# Nanobody mutations at the interface with endoribonuclease YbeY

The target is endoribonuclease YbeY from the Patescibacteria group.

Target sequence: MISIEVMNLTKQKIAEKDVMLTIKKIIKKLRQKKGFSFLKTVDLSIAFIGEGEMKKINKKYRKINKPTDELSFLLSKTKTKLSGEILLCPTIINQKNYSLLTTHYSLKLNYLLAHAFLHLCGFDHKTNKQYKVMEKIAKKLY

Starting nanobody, numbered sequentially along the chain: DVQLQESGGGLVQAGGSLRLSCAASGSIFDFVMLGWWRQAPGKEREFVARIIGDTLIRLADSVKGRFTISIDSAENTLALQMNRLKPEDTAVYYCFAERGEQYWGQGTQVTVSS

Folding the sequences together gives this model.
């Protein structure tokens, strides 16, 4: 079972339905891969927050007094269930270049959703295997 | 270094209420996330409620409308108000705090009789 809650706590317009569809697609693709049995049940919250709130949270979490584009928090990971939180700052996402050939906000957001979710799954981007899995999924979203 | 101590557990009849408290060494406001998890016999530990950044509240679907999570700044505690308790809420309840590292309390038993 995949349970996703998407919340927009900003005054910016967010295509919440598209975010929901994208993250469900990412999860379903990962479920088909070896080593992802913990995605049998997924409970995920995605919240868009402003720069000020992101800055406060990032200061507490990373000791960095600056907003960031994304923060993720693992709530639970068992053999069959993953539960977590993704916080996104649309203003910072719009400002950053992710080495993409486009400045389209939706493509930057899709890349970041894949990245954030793989972090929740416990992926360290320093291994080639984990990097290849994330890159493969991200390519299918562009 | 960080110590979390739960209190307020006990035995209650179905439909009753309990209030759990979690005291932290140091300021409760130094943590990025505060919350409650629970573990019933023979089951995995499961999410109940959390606060991120002192303002972003989330409750598990099974407890929405019945439980309330809050910070009591005067007492320097995290609280969980549990109303309309059901036998299915029977578990050991753990306080959780995170500020780069994760900290767990020792747990408090909540038993809801039918």
């Amino acid at each position: 079972m995949i349970s996703i809650e998407v919340m927009n706590l900003t005054k910016q317009k967010i295509a919440e339905k598209d975010v929901m569809l994208t993250i469900k697609k990412i999860i379903k693709k990962l479920r088909q891969k070896k080593g992802f049995s913990f995605l049998k049940t997924v409970d995920l919250s995605i919240a868009f927050i402003g720069e000020g709130e992101m800055k406060k949270i990032n200061k507490k979490y990373r000791k960095i007094n600056k907003p960031t584009d994304e923060l993720s928090f693992l709530l639970s990971k068992t053999k069959t269930k993953l539960s977590g939180e993704i916080l996104l700052c649309p203003t910072i996402i719009n400002q950053k270049n992710y080495s993409l050939l486009t400045t389209h906000y939706s493509l930057k957001l899709n890349y970041l959703l894949a990245h954030a979710f793989l972090h929740l799954c416990g992926f360290d981007h320093k291994t080639n295997k984990q990097y290849k899995v994330m890159e493969k999924i991200a390519k299918k979203l562009y | 270094d960080v110590q979390l101590q739960e209190s307020g557990g006990g035995l209650v009849q179905a439909g009753g209420s309990l209030r759990l408290s979690c005291a932290a060494s140091g300021s409760i406001f130094d943590f990025v996330m505060l919350g409650w998890w629970r573990q019933a016999p023979g089951k995995e530990r499961e999410f109940v409620a959390r606060i991120i950044g002192d303002t972003l509240i989330r409750l598990a679907d099974s407890v929405k409308g019945r439980f309330t999570i809050s910070i009591d700044s005067a007492e320097n505690t995290l609280a969980l108000q549990m109303n309309r308790l059901k036998p299915e809420d029977t578990a050991v309840y753990y306080c959780f705090a995170e500020r780069g590292e994760q900290y767990w309390g020792q747990g408090t038993q909540v038993t809801v009789s039918s």

All structures and effects reported here come from computational prediction, and none is measured.

## CDR2 positions 58 and 52

The R58Y mutant should bind the target far less avidly than the parent sequence, which at this stage is the starting nanobody. In the parent, binder R58 forms salt bridges with target D43 and E85 and lies against target S45. Tyrosine has no positive charge to offer these acidic residues, which may account for the loss. The variant cannot be placed reliably on the target, so its contacts are unknown.

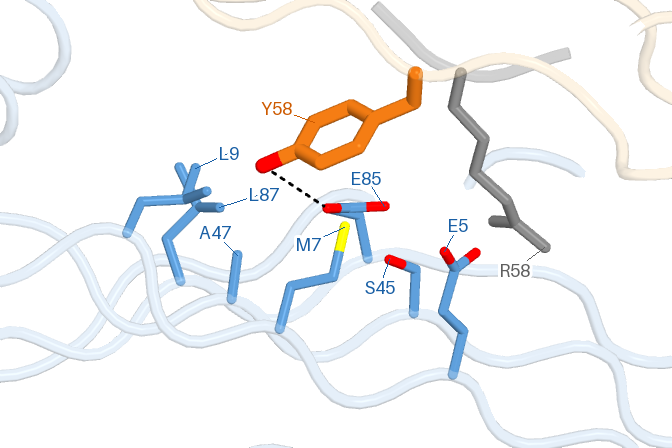
R58Y, with the old side chain in gray, the new one in orange and target residues, including E5, S45 and E85, in blue. Throughout, dashed lines are the polar contacts of just the one model drawn; the description keeps to bonds found in a majority of the models.

It seems that R58E, when placed in the parent sequence, is highly unfavorable to predicted binding. Again, no dependable binding geometry emerges. The mutation reverses the charge of a residue that pairs with target D43 and E85, so repulsion among carboxylates is a plausible cause. Because uncharged tyrosine also fares very poorly, losing the arginine's interactions may be damaging even without repulsion. R58 is retained.

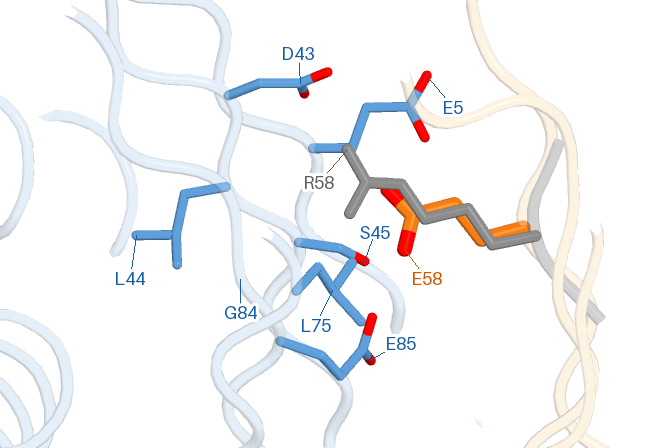
R58E with target residues including E5, D43, S45 and E85.

Under I52V, the interface with the target is predicted to become much weaker. Binder I52 rests against target I57, F73 and E85. Valine, shorter by one carbon, still reaches I57 and F73 but not E85, while binder L56 gains contact with target I57. The lost contact may matter because E85 is the salt-bridge partner of binder R50 and R58, although so small a change does not fully explain so large an effect. I52 stays.

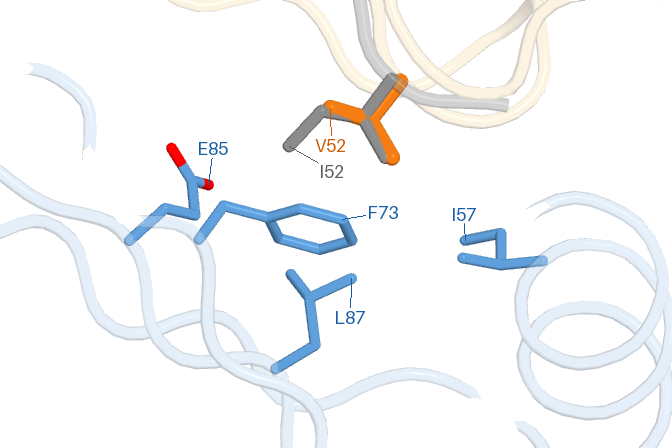
I52V with target I57, F73, E85 and L87.

## The loop residues facing target K60

D54E is likely, relative to the parent sequence, about neutral for predicted binding. Aspartate and glutamate at this CDR2 position each form a salt bridge with target K60. The flexible lysine can presumably accommodate either length of acidic side chain. The parent sequence is unchanged.

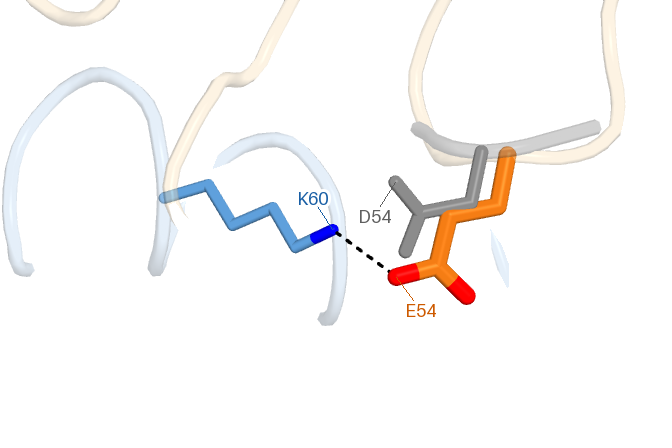
D54E with target K60.

F29G yields a binder that is expected to grip the target about as firmly as the parent sequence does. This CDR1 residue makes a backbone hydrogen bond to target K60, and glycine preserves it. Removing an entire aromatic ring with so little effect suggests that the side chain contributes little to the interface. With no clear gain, the mutation is not adopted.

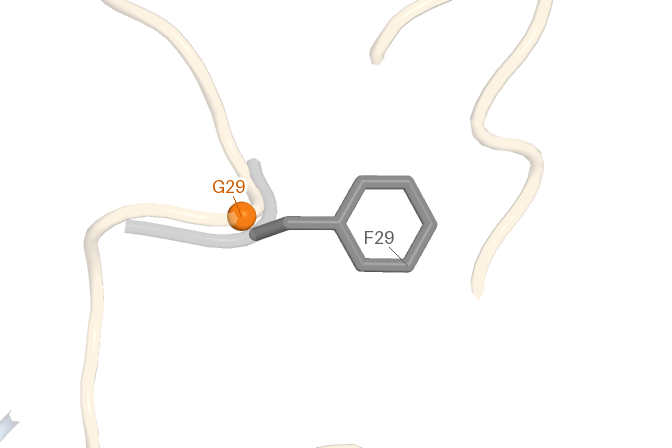
F29G, with no target residue near enough to be drawn.

## CDR contacts with the target's strands and helix

With I52N and R58H together, the modelled complex seems more loosely bound than that of the parent sequence. Polar N52 only grazes target I57, F73, E85 and L87. H58 gives up the arginine's salt bridges, instead hydrogen bonding to target E5 and S45 and leaning on target M7.

Elsewhere, binder R50 gains contact with target L75, and binder Q102 bonds to the backbone of target L74. In the framework, W37 and F47 lose their packing against target L75, and E44 its packing against target T78. The effects of the two mutations cannot be separated. The decline is smaller than for the earlier single mutations at these positions, perhaps because the new contacts partly compensate, but neither mutation is kept.

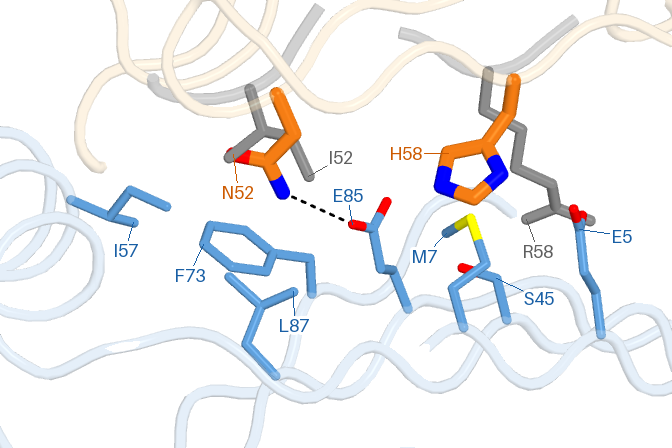
I52N and R58H with target residues including E5, M7, S45, F73 and E85.

The L56D and G100H double mutant should bind the target far less avidly than the parent sequence, according to the prediction. In the parent, binder L56 sits against target L87, and G100 in CDR3 just brushes target Y61. The variant has no trustworthy docked structure. Placing a carboxylate beside a leucine is generally costly, which makes L56D a reasonable suspect, but the added bulk of histidine could also contribute. Both mutations are discarded.

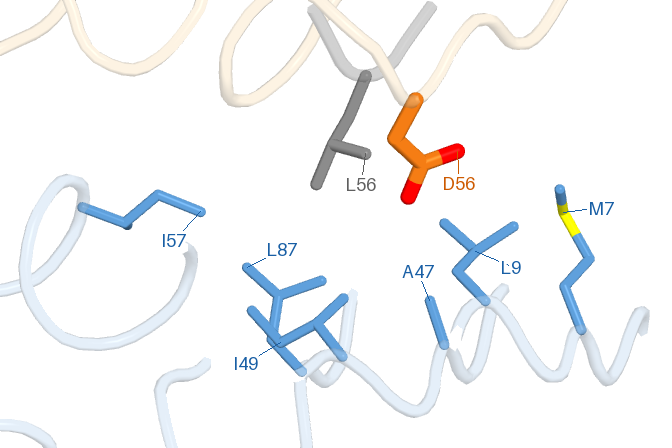
L56D with target residues including L9, A47, I49 and L87.

It seems that V32I, when placed in the parent sequence, is unfavorable to computed binding. Both residues at this CDR1 position contact target K60, Y61 and F73. Binder L56 gains contact with target I57 and binder K64 forms a salt bridge with target E5, while binder E44 no longer nestles against target T78. These changes do not clearly explain the decline, though the site may have little room for an extra carbon. V32 is retained.

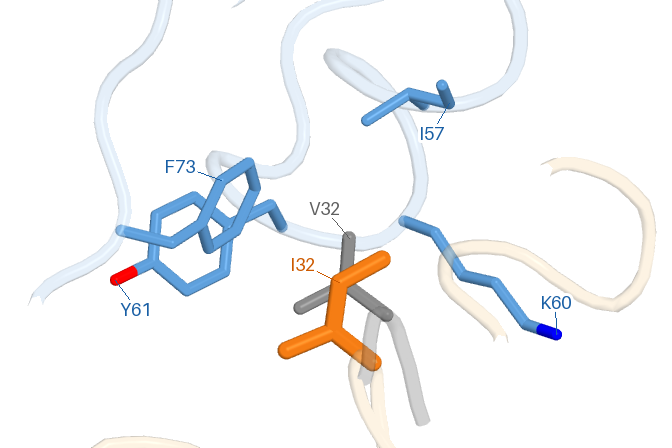
V32I with target I57, K60, Y61 and F73.

Under M33I and D54E together, the interface with the target is predicted to become stronger. Binder M33 spans target F73 and L75, whereas I33 contacts only F73, and E54 maintains the salt bridge with target K60. Binder L56 now also meets target I49 and I57, and binder R58 adds a salt bridge with target E5. Contacts are lost between binder F47 and target L75, and between binder I52 and target F73.

Since D54E alone is about neutral, the gain probably comes from M33I, either by itself or in combination with E54. One interpretation is that the shorter, branched residue lets CDR2 settle more closely onto the target. Both mutations enter the parent sequence.

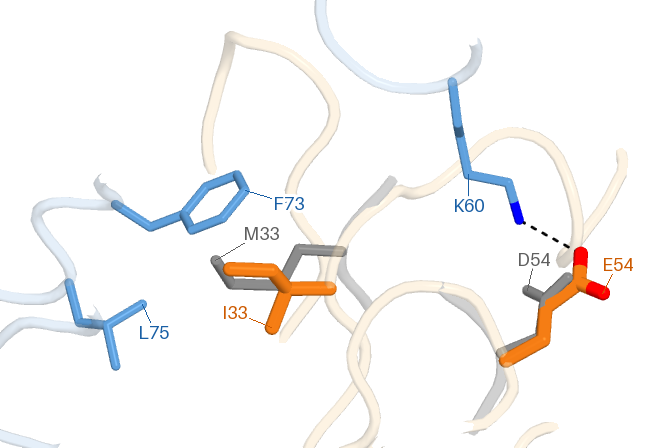
M33I and D54E with target K60, F73 and L75.

## CDR3 position 100

G100K is likely, relative to the new parent sequence, roughly neutral for modelled binding. Glycine makes only glancing contact with target Y61, and lysine finds no consistent partner on the target. Its flexible, charged side chain probably remains in solvent, and the mutation is not carried forward.

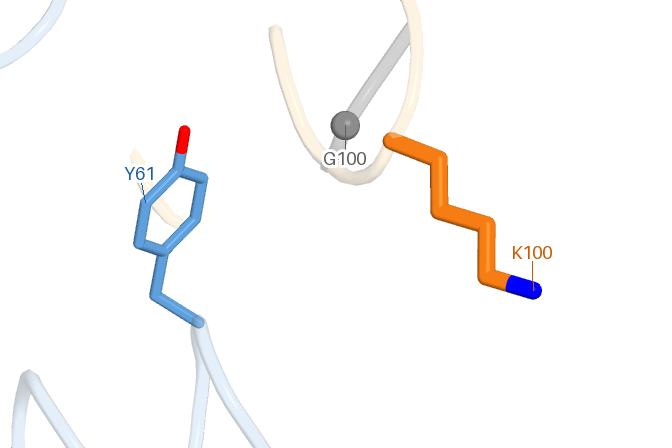
G100K with target Y61.

G100F yields a binder that is predicted to grip the target less firmly than the parent sequence does. The phenylalanine lies against target K63, in place of glycine's faint contact with target Y61, so an added contact need not bring a benefit. The contacts alone do not explain the loss. Given that lysine is tolerated, a rigid ring may be harder to accommodate here than a flexible chain. G100 stays.

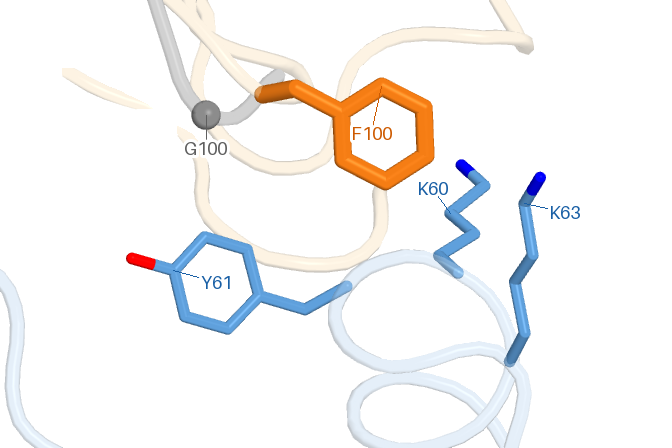
G100F with target K60, Y61 and K63.

## CDR2 and CDR3 along the target's strands

With L56N, the computed complex seems much more loosely bound than that of the parent sequence. Binder L56 occupies a largely nonpolar patch formed by target I49, E53, I57 and L87. Asparagine loses these contacts and touches target L9 instead. A polar amide is probably a poor match for this surface, a reading consistent with the earlier variant containing L56D. The mutation is rejected.

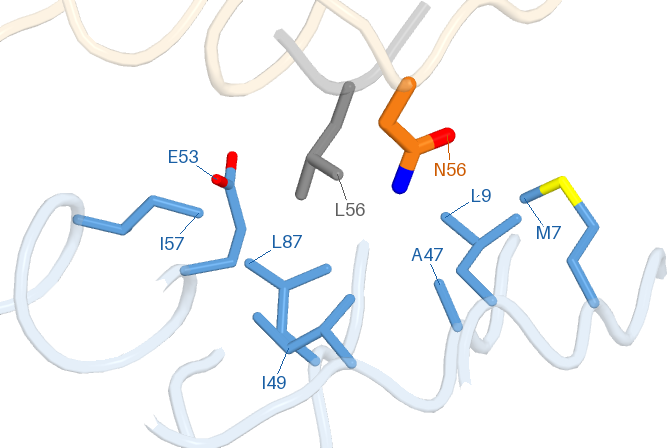
L56N with target residues including L9, I49, E53, I57 and L87.

The R50L and F96S double mutant is expected to bind the target far less avidly than the parent sequence. Binder R50 lies against target E85 and forms a salt bridge with it, whereas leucine contacts target L75 instead. Binder F96 lightly touches L75, and serine makes no lasting contact.

Binder R58 also rearranges, resting against target D43 and bonding to the backbones of target D43 and G84 while losing its salt bridge with target E5. Binder I52 and L56 both lose contact with target I57. Removing the charge pair with E85 is a plausible cause of the decline, but no variant separates this from the loss of the F96 ring. Neither mutation is kept.

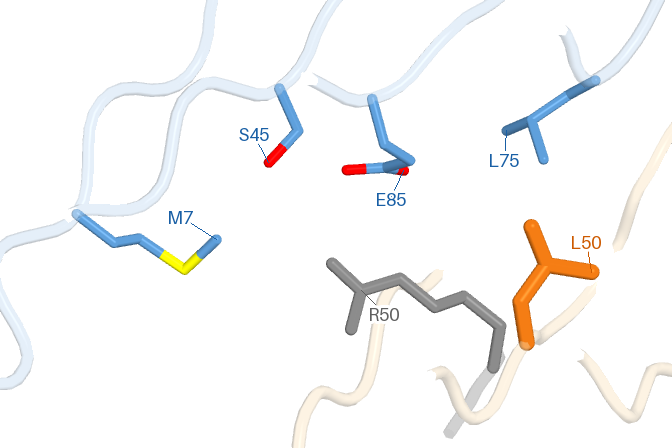
R50L with target M7, S45, L75 and E85.

It seems that L56I and R99L, when placed together in the parent sequence, are favorable to predicted binding. I56 keeps the leucine's contacts with target I49 and L87 but not those with target E53 and I57. In CDR3, R99 has no stable target contact, and L99 just reaches target K60.

Binder R50 gains a hydrogen bond to target S45 and contact with target L75, and binder T55 settles against target E53. In exchange, binder W37 and I52 lose their packing against target L75 and I57, respectively, and binder R58 loses its salt bridge with target D43. Isoleucine may fit the nonpolar patch better, or removing a positive charge near K60 may help, but neither mutation can be credited alone. Both join the parent sequence.

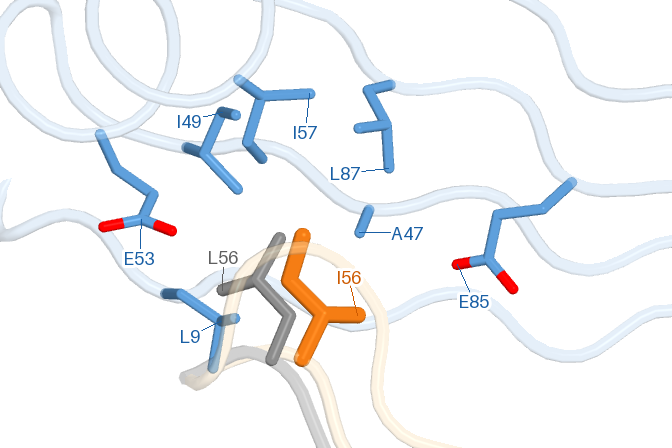
L56I with target residues including L9, A47, I49 and L87.

Under E98M, the interface with the target is predicted to become stronger than in this updated parent. Binder E98 only skims target L74 and L75, whereas methionine lies against the ring of target F73. The gain plausibly comes from replacing a carboxylate in nonpolar surroundings with a flexible hydrophobic side chain that suits an aromatic partner. The mutation is kept.

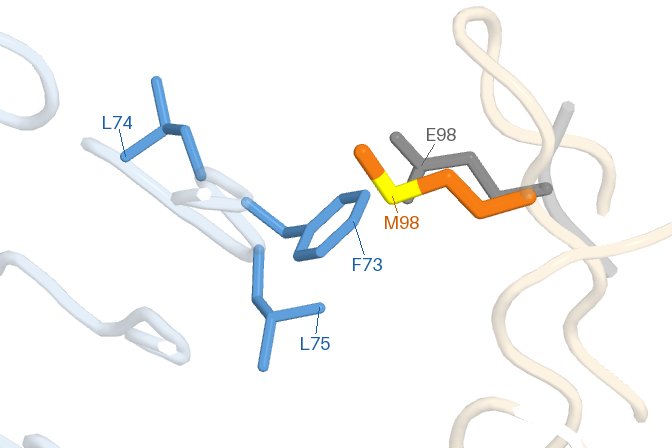
E98M with target F73, L74 and L75.

## The complete interface

The best design carries M33I, D54E, L56I, E98M and R99L. It is predicted to bind far better than the starting nanobody, and its interface is modelled with confidence.

Final sequence: DVQLQESGGGLVQAGGSLRLSCAASGSIFDFVILGWWRQAPGKEREFVARIIGETIIRLADSVKGRFTISIDSAENTLALQMNRLKPEDTAVYYCFAMLGEQYWGQGTQVTVSS

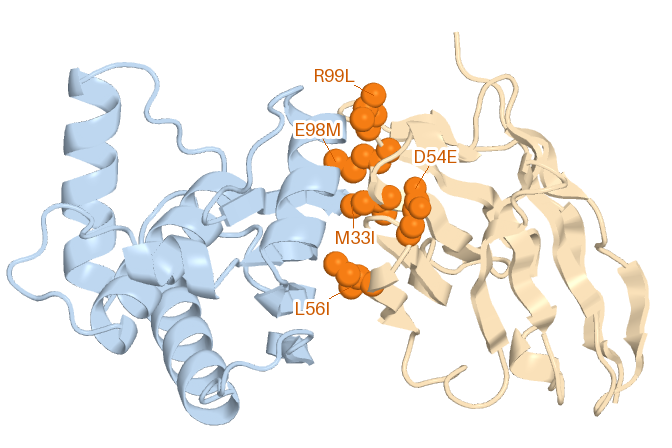
The whole final complex, with the target in pale blue, the binder in pale orange and side chains that differ from the start as orange spheres.

The predictions favor arginine at binder positions 50 and 58, facing the acidic residues on the target's strands. In the final design, both form salt bridges with target E85. R50 also hydrogen bonds to target S45, while R58 pairs with target E5 and bonds to the backbone of target I46. Nearby, binder position 52 favors isoleucine, which keeps its contact with E85. Position 56 calls for a branched hydrophobic residue, with isoleucine covering target L9, A47, I49 and L87.

Around target F73, the predictions favor nonpolar side chains, namely binder V32, I33 and M98. Beside them, binder F96 rests against target L75, and Q102 bonds to the backbones of target L74 and L75. On the helix, target K60 accepts either aspartate or glutamate at binder position 54, and target E53 hydrogen bonds with binder T55. Binder position 29 appears to contribute through its backbone alone.

The changes to avoid, on these predictions, are replacing R58, shortening I52, putting a polar residue at position 56, enlarging V32 to isoleucine and placing phenylalanine at position 100. Replacing R50 also looks risky, although that evidence comes only from a double mutant.